# Editing an antibody against a rhodanese-related sulfurtransferase

The target is a rhodanese-related sulfurtransferase from Campylobacterales, possibly a single domain of it. The site spans helices and loops, mixing hydrophobic and charged side chains.

Target sequence: MNAYPTKDLFREKRKLPIIDIRTEQEWIQTGILEKSHTITFFDEMGNYNIESFLAELHGIIGKGKDNEFMLICRTGSRTGQIANYLAQSGYKPINLAGGIHYVLAQKSYEIVPYKK

Starting antibody Fv: VH: QVQLVQSGAEVKKPGASVKVSCKASGYTSTYSLNHWVRQAPGQGLEWMGTINVKFGKTNYAQKFQGRVSMTRDTSTSTVYMELSSLRYEDTAVYYCARIVFTAGIIGGQEHLDESVYWGQGTLVTVSS VL: QSVLTQPASVSGSPGQSITISCTGTSSNVGLDDYYSWYQQHPGKAPKLMIYEASKRPSGVSSRFSGSKSGNTASLTISGLQAEDEADYYCFSDIGGTNSVFGGGTKLTVL

The predicted pose of the binder on its target:
């Protein structure tokens, strides 16, 4: 499912975890959404390991596939691909369309500095 | 409407430092990254680095690491770029640029747009 | 280390279409869509023509289009006009670490 990260969406879905799949350098550069979980999917070279990503994801949502969760990246492009893949595997991702750029434009959610 | 106004042209000697200012006015709705880009006479655009205006975090191109410092003053909406140990090849026009994201509803559908605002450029001439 | 390679020059006649290529040396699957294209007329600051590989800012003519395949971004200008004569730069934000411009392409309208 694709949804723009509006204030209304964050209010309606306030209990869902937010997974920020960007790189650490991106988190450092812009900050992150408050309370979001930072789990890199694509490294700076574009490499990924789906087994490792799912292990970290399961630490957040459990091993079941019935719990919704939100995915965010820079513009929604990376997370659109990831959401499609996970949905085909039975997960329930919500892709945040427009990504962090949309949140910055609308000031729809609190952005805090990234701390290691 | 966002406007970026830079400080005036400078003439410096080799080994000196220069500090260029870039003052933003008008509405911005986001934590814009402020980019610094230079262009030597007859040459292409060269990215120097960024500063996050809200948090002050910088990211410098490797070529300039150790010689460049970017700072901001949020009370005056001004960012600064300082380049030290100037060489003749540092003669260039120095630009600040800011990326602005806007969002709204067009035809009942969410829309995201990107704009880039550029300062007028600051000529820095390094000569003896 | 990333380098963006553009042809030094391209030319075309009014009414024709031309394409300017921009080829990177690194692959970054999730970040490949962060290519931008800038137009620069002599003595002026650059102007954003394309962002996110294929999106046009408001106010940019639909004659300008962008695409990307693998490590190569392309800017296409259709219906070439005299005012399109300028320098064109691709730009990439590579993995959120460093940004880089291509070397630039001089477009001549004959």
């Amino acid at each position: 499912m694709n949804a723009y990260p509006t204030k209304d969406l964050f209010r309606e879905k306030r209990k869902l975890p937010i997974i920020d799949i960007r790189t650490e350098q991106e988190w450092i550069q812009t900050g992150i959404l408050e309370k979001s979980h930072t789990i890199t999917f694509f490294d700076e070279m574009g490499n990924y390991n789906i087994e490792s990503f799912l292990a970290e994801l399961h630490g957040i949502i459990g091993k079941g596939k019935d719990n919704e969760f939100m995915l965010i990246c820079r513009t929604g492009s990376r997370t659109g691909q990831i959401a499609n893949y996970l949905a085909q595997s039975g997960y329930k991702p919500i892709n945040l369309a427009g990504g962090i750029h949309y949140v910055l434009a609308q000031k729809s959610y609190e952005i805090v500095p990234y701390k290691k | 409407q966002v406007q970026l106004v830079q400080s005036g042209a400078e003439v410096k000697k080799p080994g000196a430092s220069v500090k260029v200012s870039c003052k933003a006015s008008g509405y911005t709705s986001t934590y814009s990254l402020n980019h610094w880009v230079r262009q030597a006479p007859g040459q292409g655009l060269e990215w120097m680095g960024t500063i996050n205006v809200k948090f002050g975090k910088t990211n410098y191109a490797q070529k300039f690491q150790g010689r460049v410092s970017m700072t901001r003053d949020t009370s005056t909406s001004t960012v600064y770029m300082e380049l030290s140990s100037l060489r003749y090849e540092d003669t260039a026009v120095y630009y600040c640029a800011r990326i602005v994201f806007t969002a709204g509803i067009i035809g009942g559908q969410e829309h995201l747009d990107e704009s880039v605002y550029w300062g007028q450029g600051t000529l820095v001439t390094v000569s003896s | 280390q990333s380098v963006l390679t553009q042809p030094a020059s391209v030319s075309g006649s009014p009414g024709q279409s031309i394409t300017i290529s921009c080829t990177g040396t690194s692959s970054n699957v999730g970040l490949d869509d962060y290519y931008s294209w800038y137009q620069q007329h002599p003595g002026k600051a650059p102007k954003l023509m394309i962002y996110e590989a294929s999106k046009r800012p408001s106010g940019v003519s639909s004659r300008f289009s962008g695409s990307k395949s693998g490590n190569t971004a392309s800017l296409t200008i259709s219906g070439l006009q005299a005012e399109d004569e300028a320098d064109y730069y691709c730009f990439s934000d590579i993995g959120g670490t460093n940004s880089v411009f291509g070397g630039g392409t001089k477009l001549t309208v004959l």

Numbering is sequential along each chain, not by an antibody scheme. All structures and binding effects here are computed and await experimental confirmation. Each candidate is built on the running best, initially the starting design.

## Heavy-chain p.Asn52His/p.Lys57Leu

In the model, this pair appears to compromise binding severely. Asn52 originally hydrogen-bonds to the backbone of target Gln29, and Lys57 rests against target Ile28. A histidine ring may not reproduce that bond's geometry, but the candidate has no reliable pose to confirm it.

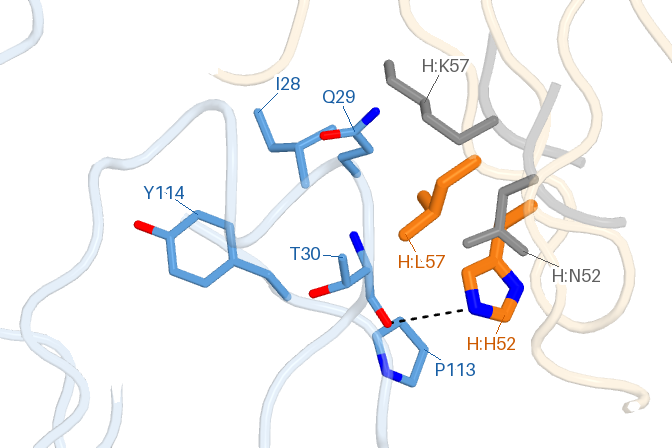
Heavy-chain p.Asn52His/p.Lys57Leu near target Ile28 and Gln29, with old side chains gray, new ones orange and target residues blue. Here and below, any dashes link polar atoms that lie close in one sampled model; only those that persist from model to model count as bonds in the text.

## Heavy-chain p.Phe55Tyr/p.Phe101Thr

This candidate is likely a major setback. Phe55 normally lies against target Ile111, Val112 and Pro113, and Phe101 against target His101 and Ala105. Both edits bring hydroxyls into largely nonpolar contacts, a plausible cost, though the new placement is uncertain.

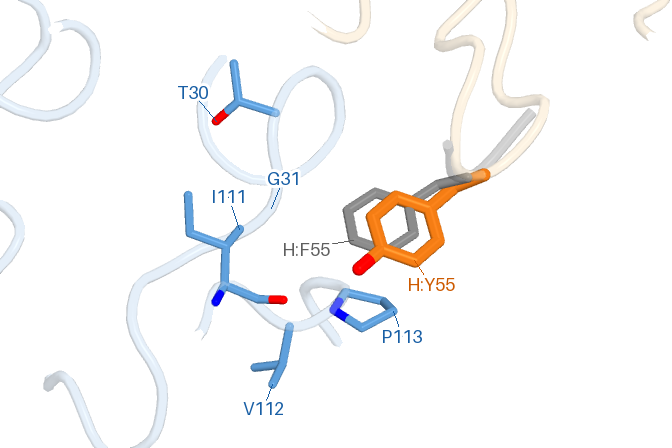
Heavy-chain p.Phe55Tyr overlaid on the earlier pose, beside target Ile111, Val112 and Pro113.

## Heavy-chain p.Leu112Ile with light-chain p.Tyr34Gly/p.Glu52Trp

The predicted call is essentially no change in binding. Ile112 trades target His101 for Tyr102. Gly34 loses tyrosine's packing on target Arg74 and Arg78 and its hydrogen bond to Arg78, merely grazing Arg74. Trp52 keeps the contact with target Thr75 and adds packing and a hydrogen bond to target His101.

Elsewhere, heavy-chain Thr30 reaches target Lys107, and light-chain Asp33 forms a salt bridge with target Arg74. Gains and losses may cancel, and the starting design stays.

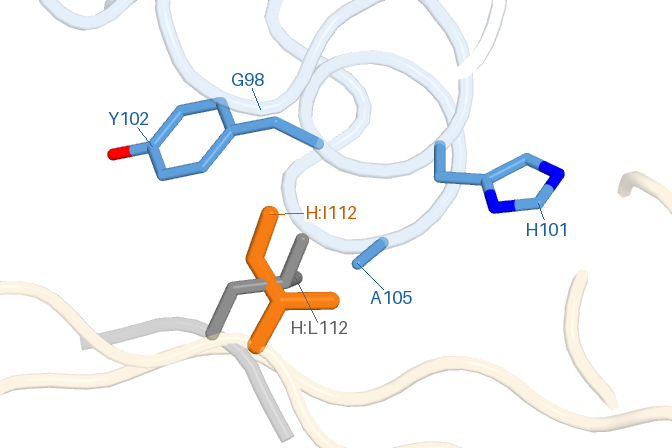
Heavy-chain p.Leu112Ile beside target His101 and Tyr102.

## Heavy-chain p.Ser29Glu/p.Glu110Leu

The computed effect on binding is strongly unfavorable. Ser29 only brushes target Ala105 and Lys107, whereas Glu110 contacts target Tyr4 and Tyr102 and hydrogen-bonds to the latter. Leucine cannot make that bond, but without a dependable pose the cause stays open.

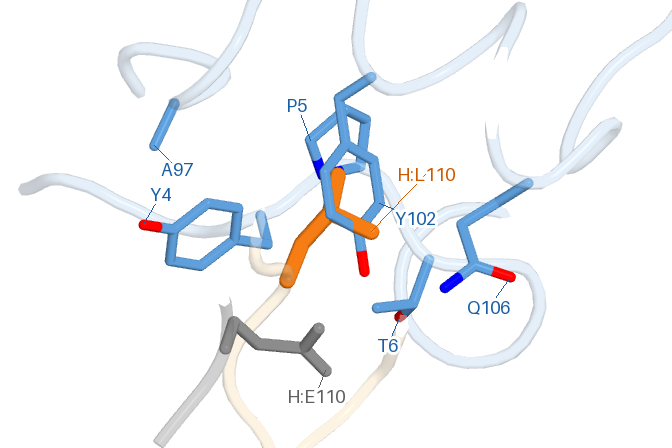
Heavy-chain p.Glu110Leu overlaid on the earlier pose, near target Tyr4 and Tyr102.

## Heavy-chain p.Phe101Ser with light-chain p.Thr97Asn

Against the running best, this candidate's modelled hold is far looser, with no settled pose. Serine is probably too small to replace the ring against target His101 and Ala105. Asparagine may also disturb Thr97's contact with target Gln25.

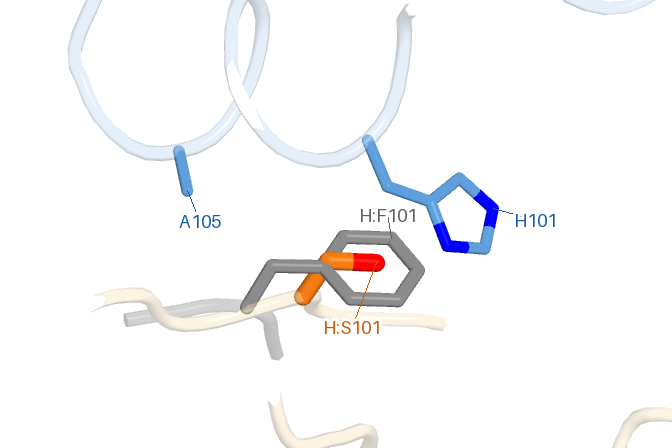
Heavy-chain p.Phe101Ser beside target His101 and Ala105.

## Heavy-chain p.Phe55Val/p.Glu110Leu

If these edits were made, predicted binding would be badly compromised. Valine stays hydrophobic but offers less surface to target Ile111, Val112 and Pro113. No trustworthy pose emerges, and Leu110 appears in a second poor candidate, so the loss cannot be pinned on position 55.

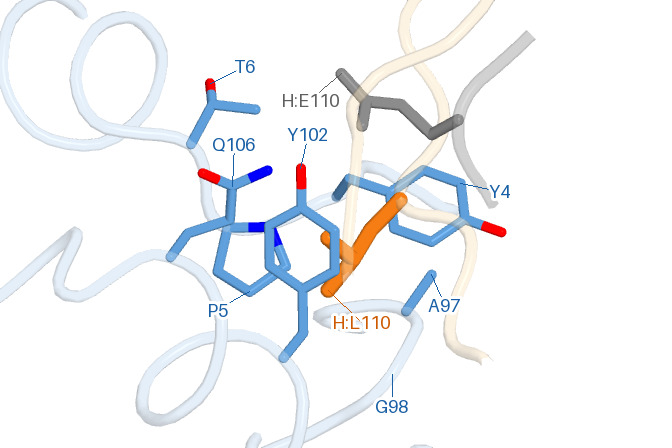
Heavy-chain p.Glu110Leu overlaid on the earlier pose, near target Tyr4, Tyr102 and Gln106.

## Heavy-chain p.Glu110His with light-chain p.Leu31Gly/p.Tyr34Gly

These edits appear to weaken modelled binding sharply, leaving the placement unresolved. His110 puts a ring where glutamate met target Tyr4 and Tyr102. The glycines remove Leu31's faint contact with target Glu26 and Arg78 and Tyr34's arginine packing, and may loosen the first light-chain binding loop. Gly34 was tolerated earlier, so its neighbors matter to any explanation.

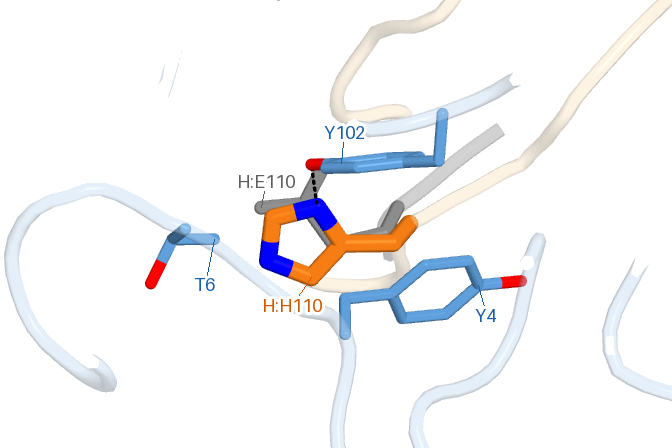
Heavy-chain p.Glu110His near target Tyr4, Thr6 and Tyr102.

## Heavy-chain p.Thr30Leu/p.Ala103Leu with light-chain p.Leu31Asp

This combination is expected to be a large setback. Thr30 starts against target Leu104 and Ala105, and Ala103 against target Tyr102 and Gln106. Leucines could crowd that helix, while Asp31 adds negative charge near target Glu26. Neither idea can be checked without a credible pose.

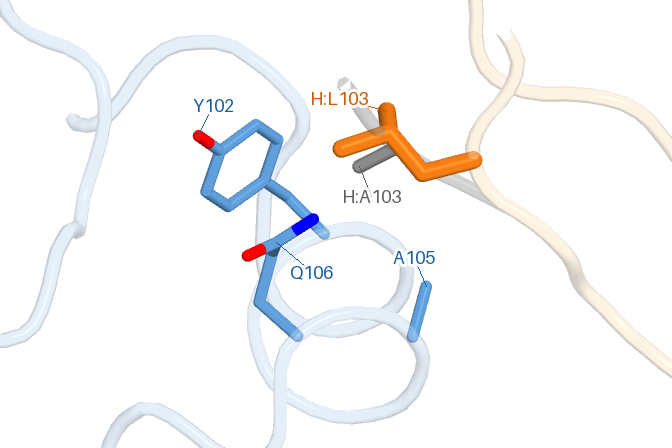
Heavy-chain p.Ala103Leu beside target Tyr102, Ala105 and Gln106.

## Heavy-chain p.Tyr31Val with light-chain p.Asp33Phe

The prediction is greatly reduced binding, with no clear pose. Valine may fall short of target Leu104, which Tyr31 reaches. Asp33 has no steady contact to lose, but phenylalanine removes a negative charge near the target's arginines.

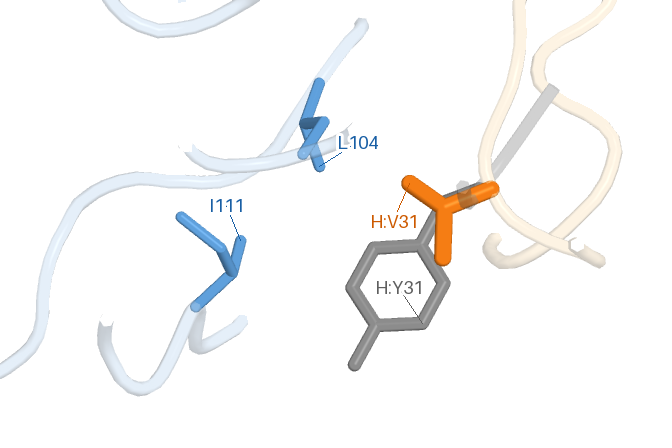
Heavy-chain p.Tyr31Val near target Leu104 and Ile111.

## Heavy-chain p.Phe101Tyr/p.Ala103Val with light-chain p.Tyr34Ser

The computed verdict is heavily unfavorable, and the new contacts are uncertain. Both heavy-chain edits add bulk against the target helix running from His101 to Gln106, where room may be limited. Ser34 also gives up the ring that lay against target Arg74 and Arg78.

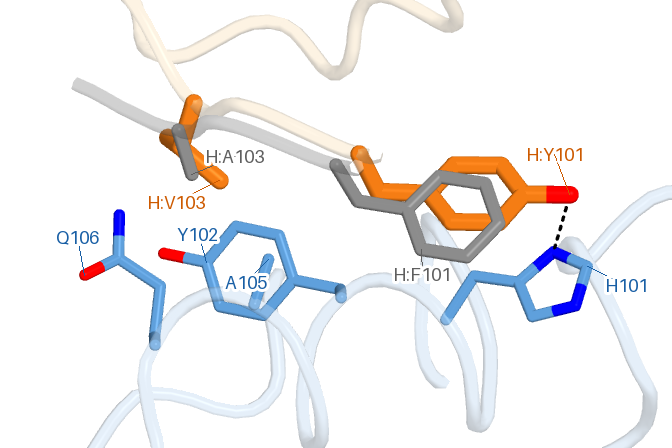
Heavy-chain p.Phe101Tyr/p.Ala103Val beside target His101, Tyr102, Ala105 and Gln106.

## Heavy-chain p.Ala103Pro with light-chain p.Tyr34Trp

This candidate's predicted grip is much looser than the running best's, and it finds no convincing pose. Proline could reshape the loop facing target Tyr102 and Gln106. Tryptophan stays aromatic but may fit poorly beside target Arg74 and Arg78.

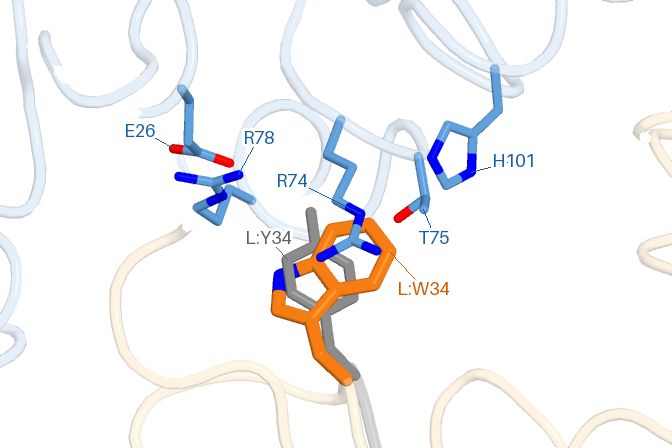
Light-chain p.Tyr34Trp overlaid on the earlier pose, near target Arg74, Thr75 and Arg78.

## Heavy-chain p.Tyr31Ile/p.Phe101His

With these edits, modelled binding would probably suffer greatly. Isoleucine removes the ring on target Leu104, and histidine offers a smaller, more polar one to target His101 and Ala105. Poorer packing is plausible, although the pose is again unreliable.

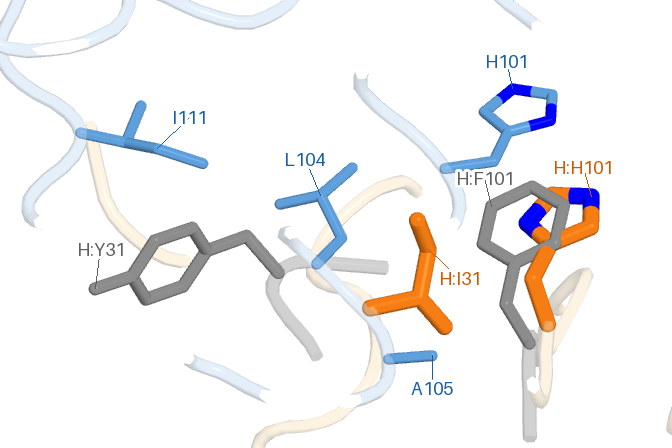
Heavy-chain p.Tyr31Ile/p.Phe101His overlaid on the earlier pose, near target His101, Leu104 and Ala105.

## Light-chain p.Leu31Phe/p.Asp33Glu

This pair appears to boost predicted binding. Where leucine scarcely met the target, Phe31 packs against target Phe42 and Arg78. Glu33, one carbon longer than the unengaged aspartate, contacts target Arg74 and Thr75, hydrogen-bonds to Thr75's side chain and backbone, and forms a salt bridge with Arg78.

Extra reach seems to outweigh Glu33's closeness to negatively charged target Glu26. Heavy-chain Phe101 also gains target Leu104. Both edits carry forward in the new running best, their separate contributions unknown.

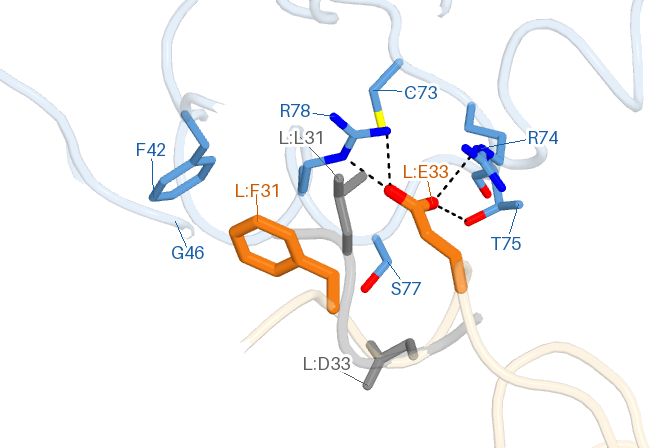
Light-chain p.Leu31Phe/p.Asp33Glu near target Phe42, Arg74, Thr75 and Arg78.

## Heavy-chain p.Glu110Pro/p.Leu112Val with light-chain p.Ile94Ser

This candidate is likely an improvement in computed binding. Pro110 keeps contact with target Tyr4 and Tyr102 without glutamate's hydrogen bond, so that bond looks dispensable. Proline may stiffen the loop and fit the tyrosines in a way leucine and histidine do not. Val112 retains target His101 and adds Tyr102, while heavy-chain Ala103 gains target Ala105.

Ser94 loses isoleucine's contact with target Glu44 and its backbone hydrogen bond to target Arg74, now only skimming Glu26 and Arg74. The heavy-chain changes may compensate. All three edits carry forward.

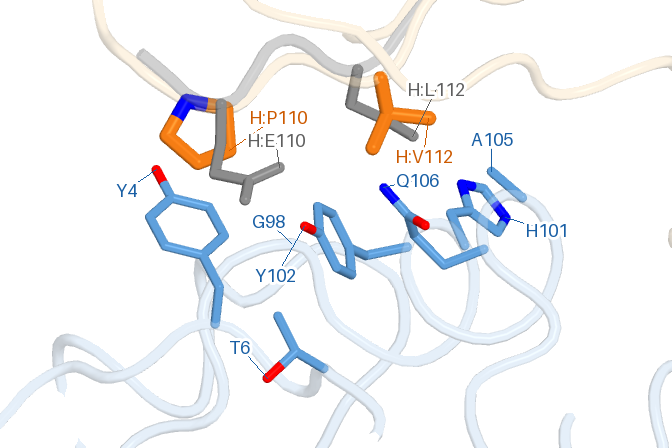
Heavy-chain p.Glu110Pro/p.Leu112Val beside target Tyr4, His101 and Tyr102.

## Heavy-chain p.Lys57Val with light-chain p.Tyr34Asp

The predicted call is reduced binding. Val57 packs against target Ile28, where lysine by now only grazes Ile28 and Tyr114. Asp34 replaces ring packing on target Arg74 with a salt bridge, and heavy-chain Ala103 loses target Ala105. The new contacts look attractive and do not clearly explain the decline. Neither edit is kept.

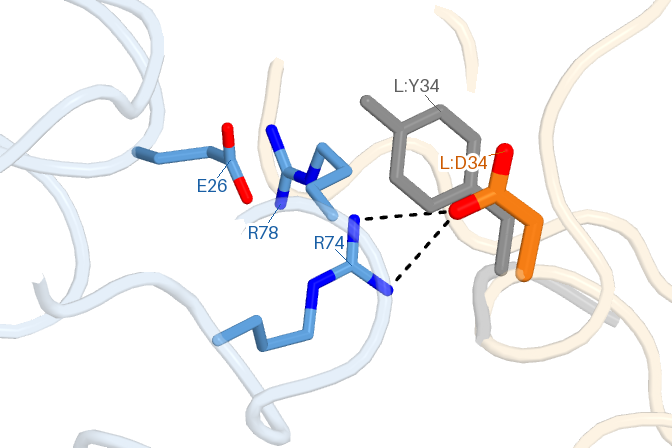
Light-chain p.Tyr34Asp near target Glu26, Arg74 and Arg78.

## The resulting design

The best design combines heavy-chain p.Glu110Pro/p.Leu112Val with light-chain p.Leu31Phe/p.Asp33Glu/p.Ile94Ser. Its predicted binding is far better than the start's, and its interface is modelled with confidence.

Final sequence: VH: QVQLVQSGAEVKKPGASVKVSCKASGYTSTYSLNHWVRQAPGQGLEWMGTINVKFGKTNYAQKFQGRVSMTRDTSTSTVYMELSSLRYEDTAVYYCARIVFTAGIIGGQPHVDESVYWGQGTLVTVSS VL: QSVLTQPASVSGSPGQSITISCTGTSSNVGFDEYYSWYQQHPGKAPKLMIYEASKRPSGVSSRFSGSKSGNTASLTISGLQAEDEADYYCFSDSGGTNSVFGGGTKLTVL

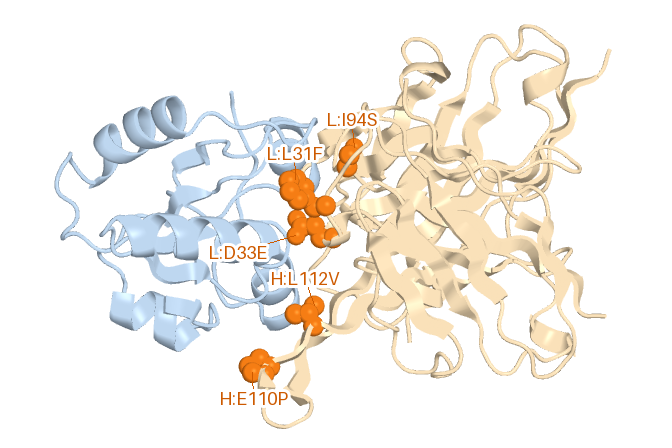
The final complex, with the target pale blue, the binder pale orange and side chains that differ from the start as orange spheres.

## What this target wants

The predictions favor close packing along the target's His101 to Gln106 helix, with aromatic heavy-chain Tyr31 and Phe101, small Ala103, and compact Pro110 and Val112. Heavy-chain Phe55 covers target Ile111 to Pro113, and Asn52 supplies a hydrogen bond to target Gln29's backbone.

On the light chain, they favor aromatic Phe31 against target Phe42 and Arg78, and Tyr34 against target Arg74, although that tyrosine can be lost alongside other changes. A longer acidic side chain at light-chain 33 also accompanies a gain, but its contacts are not among the final model's steady ones.

The predictions argue against replacing heavy-chain Tyr31, Phe55 or Phe101, enlarging Ala103, or putting leucine or histidine at heavy-chain 110, and a new salt bridge is no guarantee of progress. Because every candidate combines edits, these preferences remain inferences about individual positions.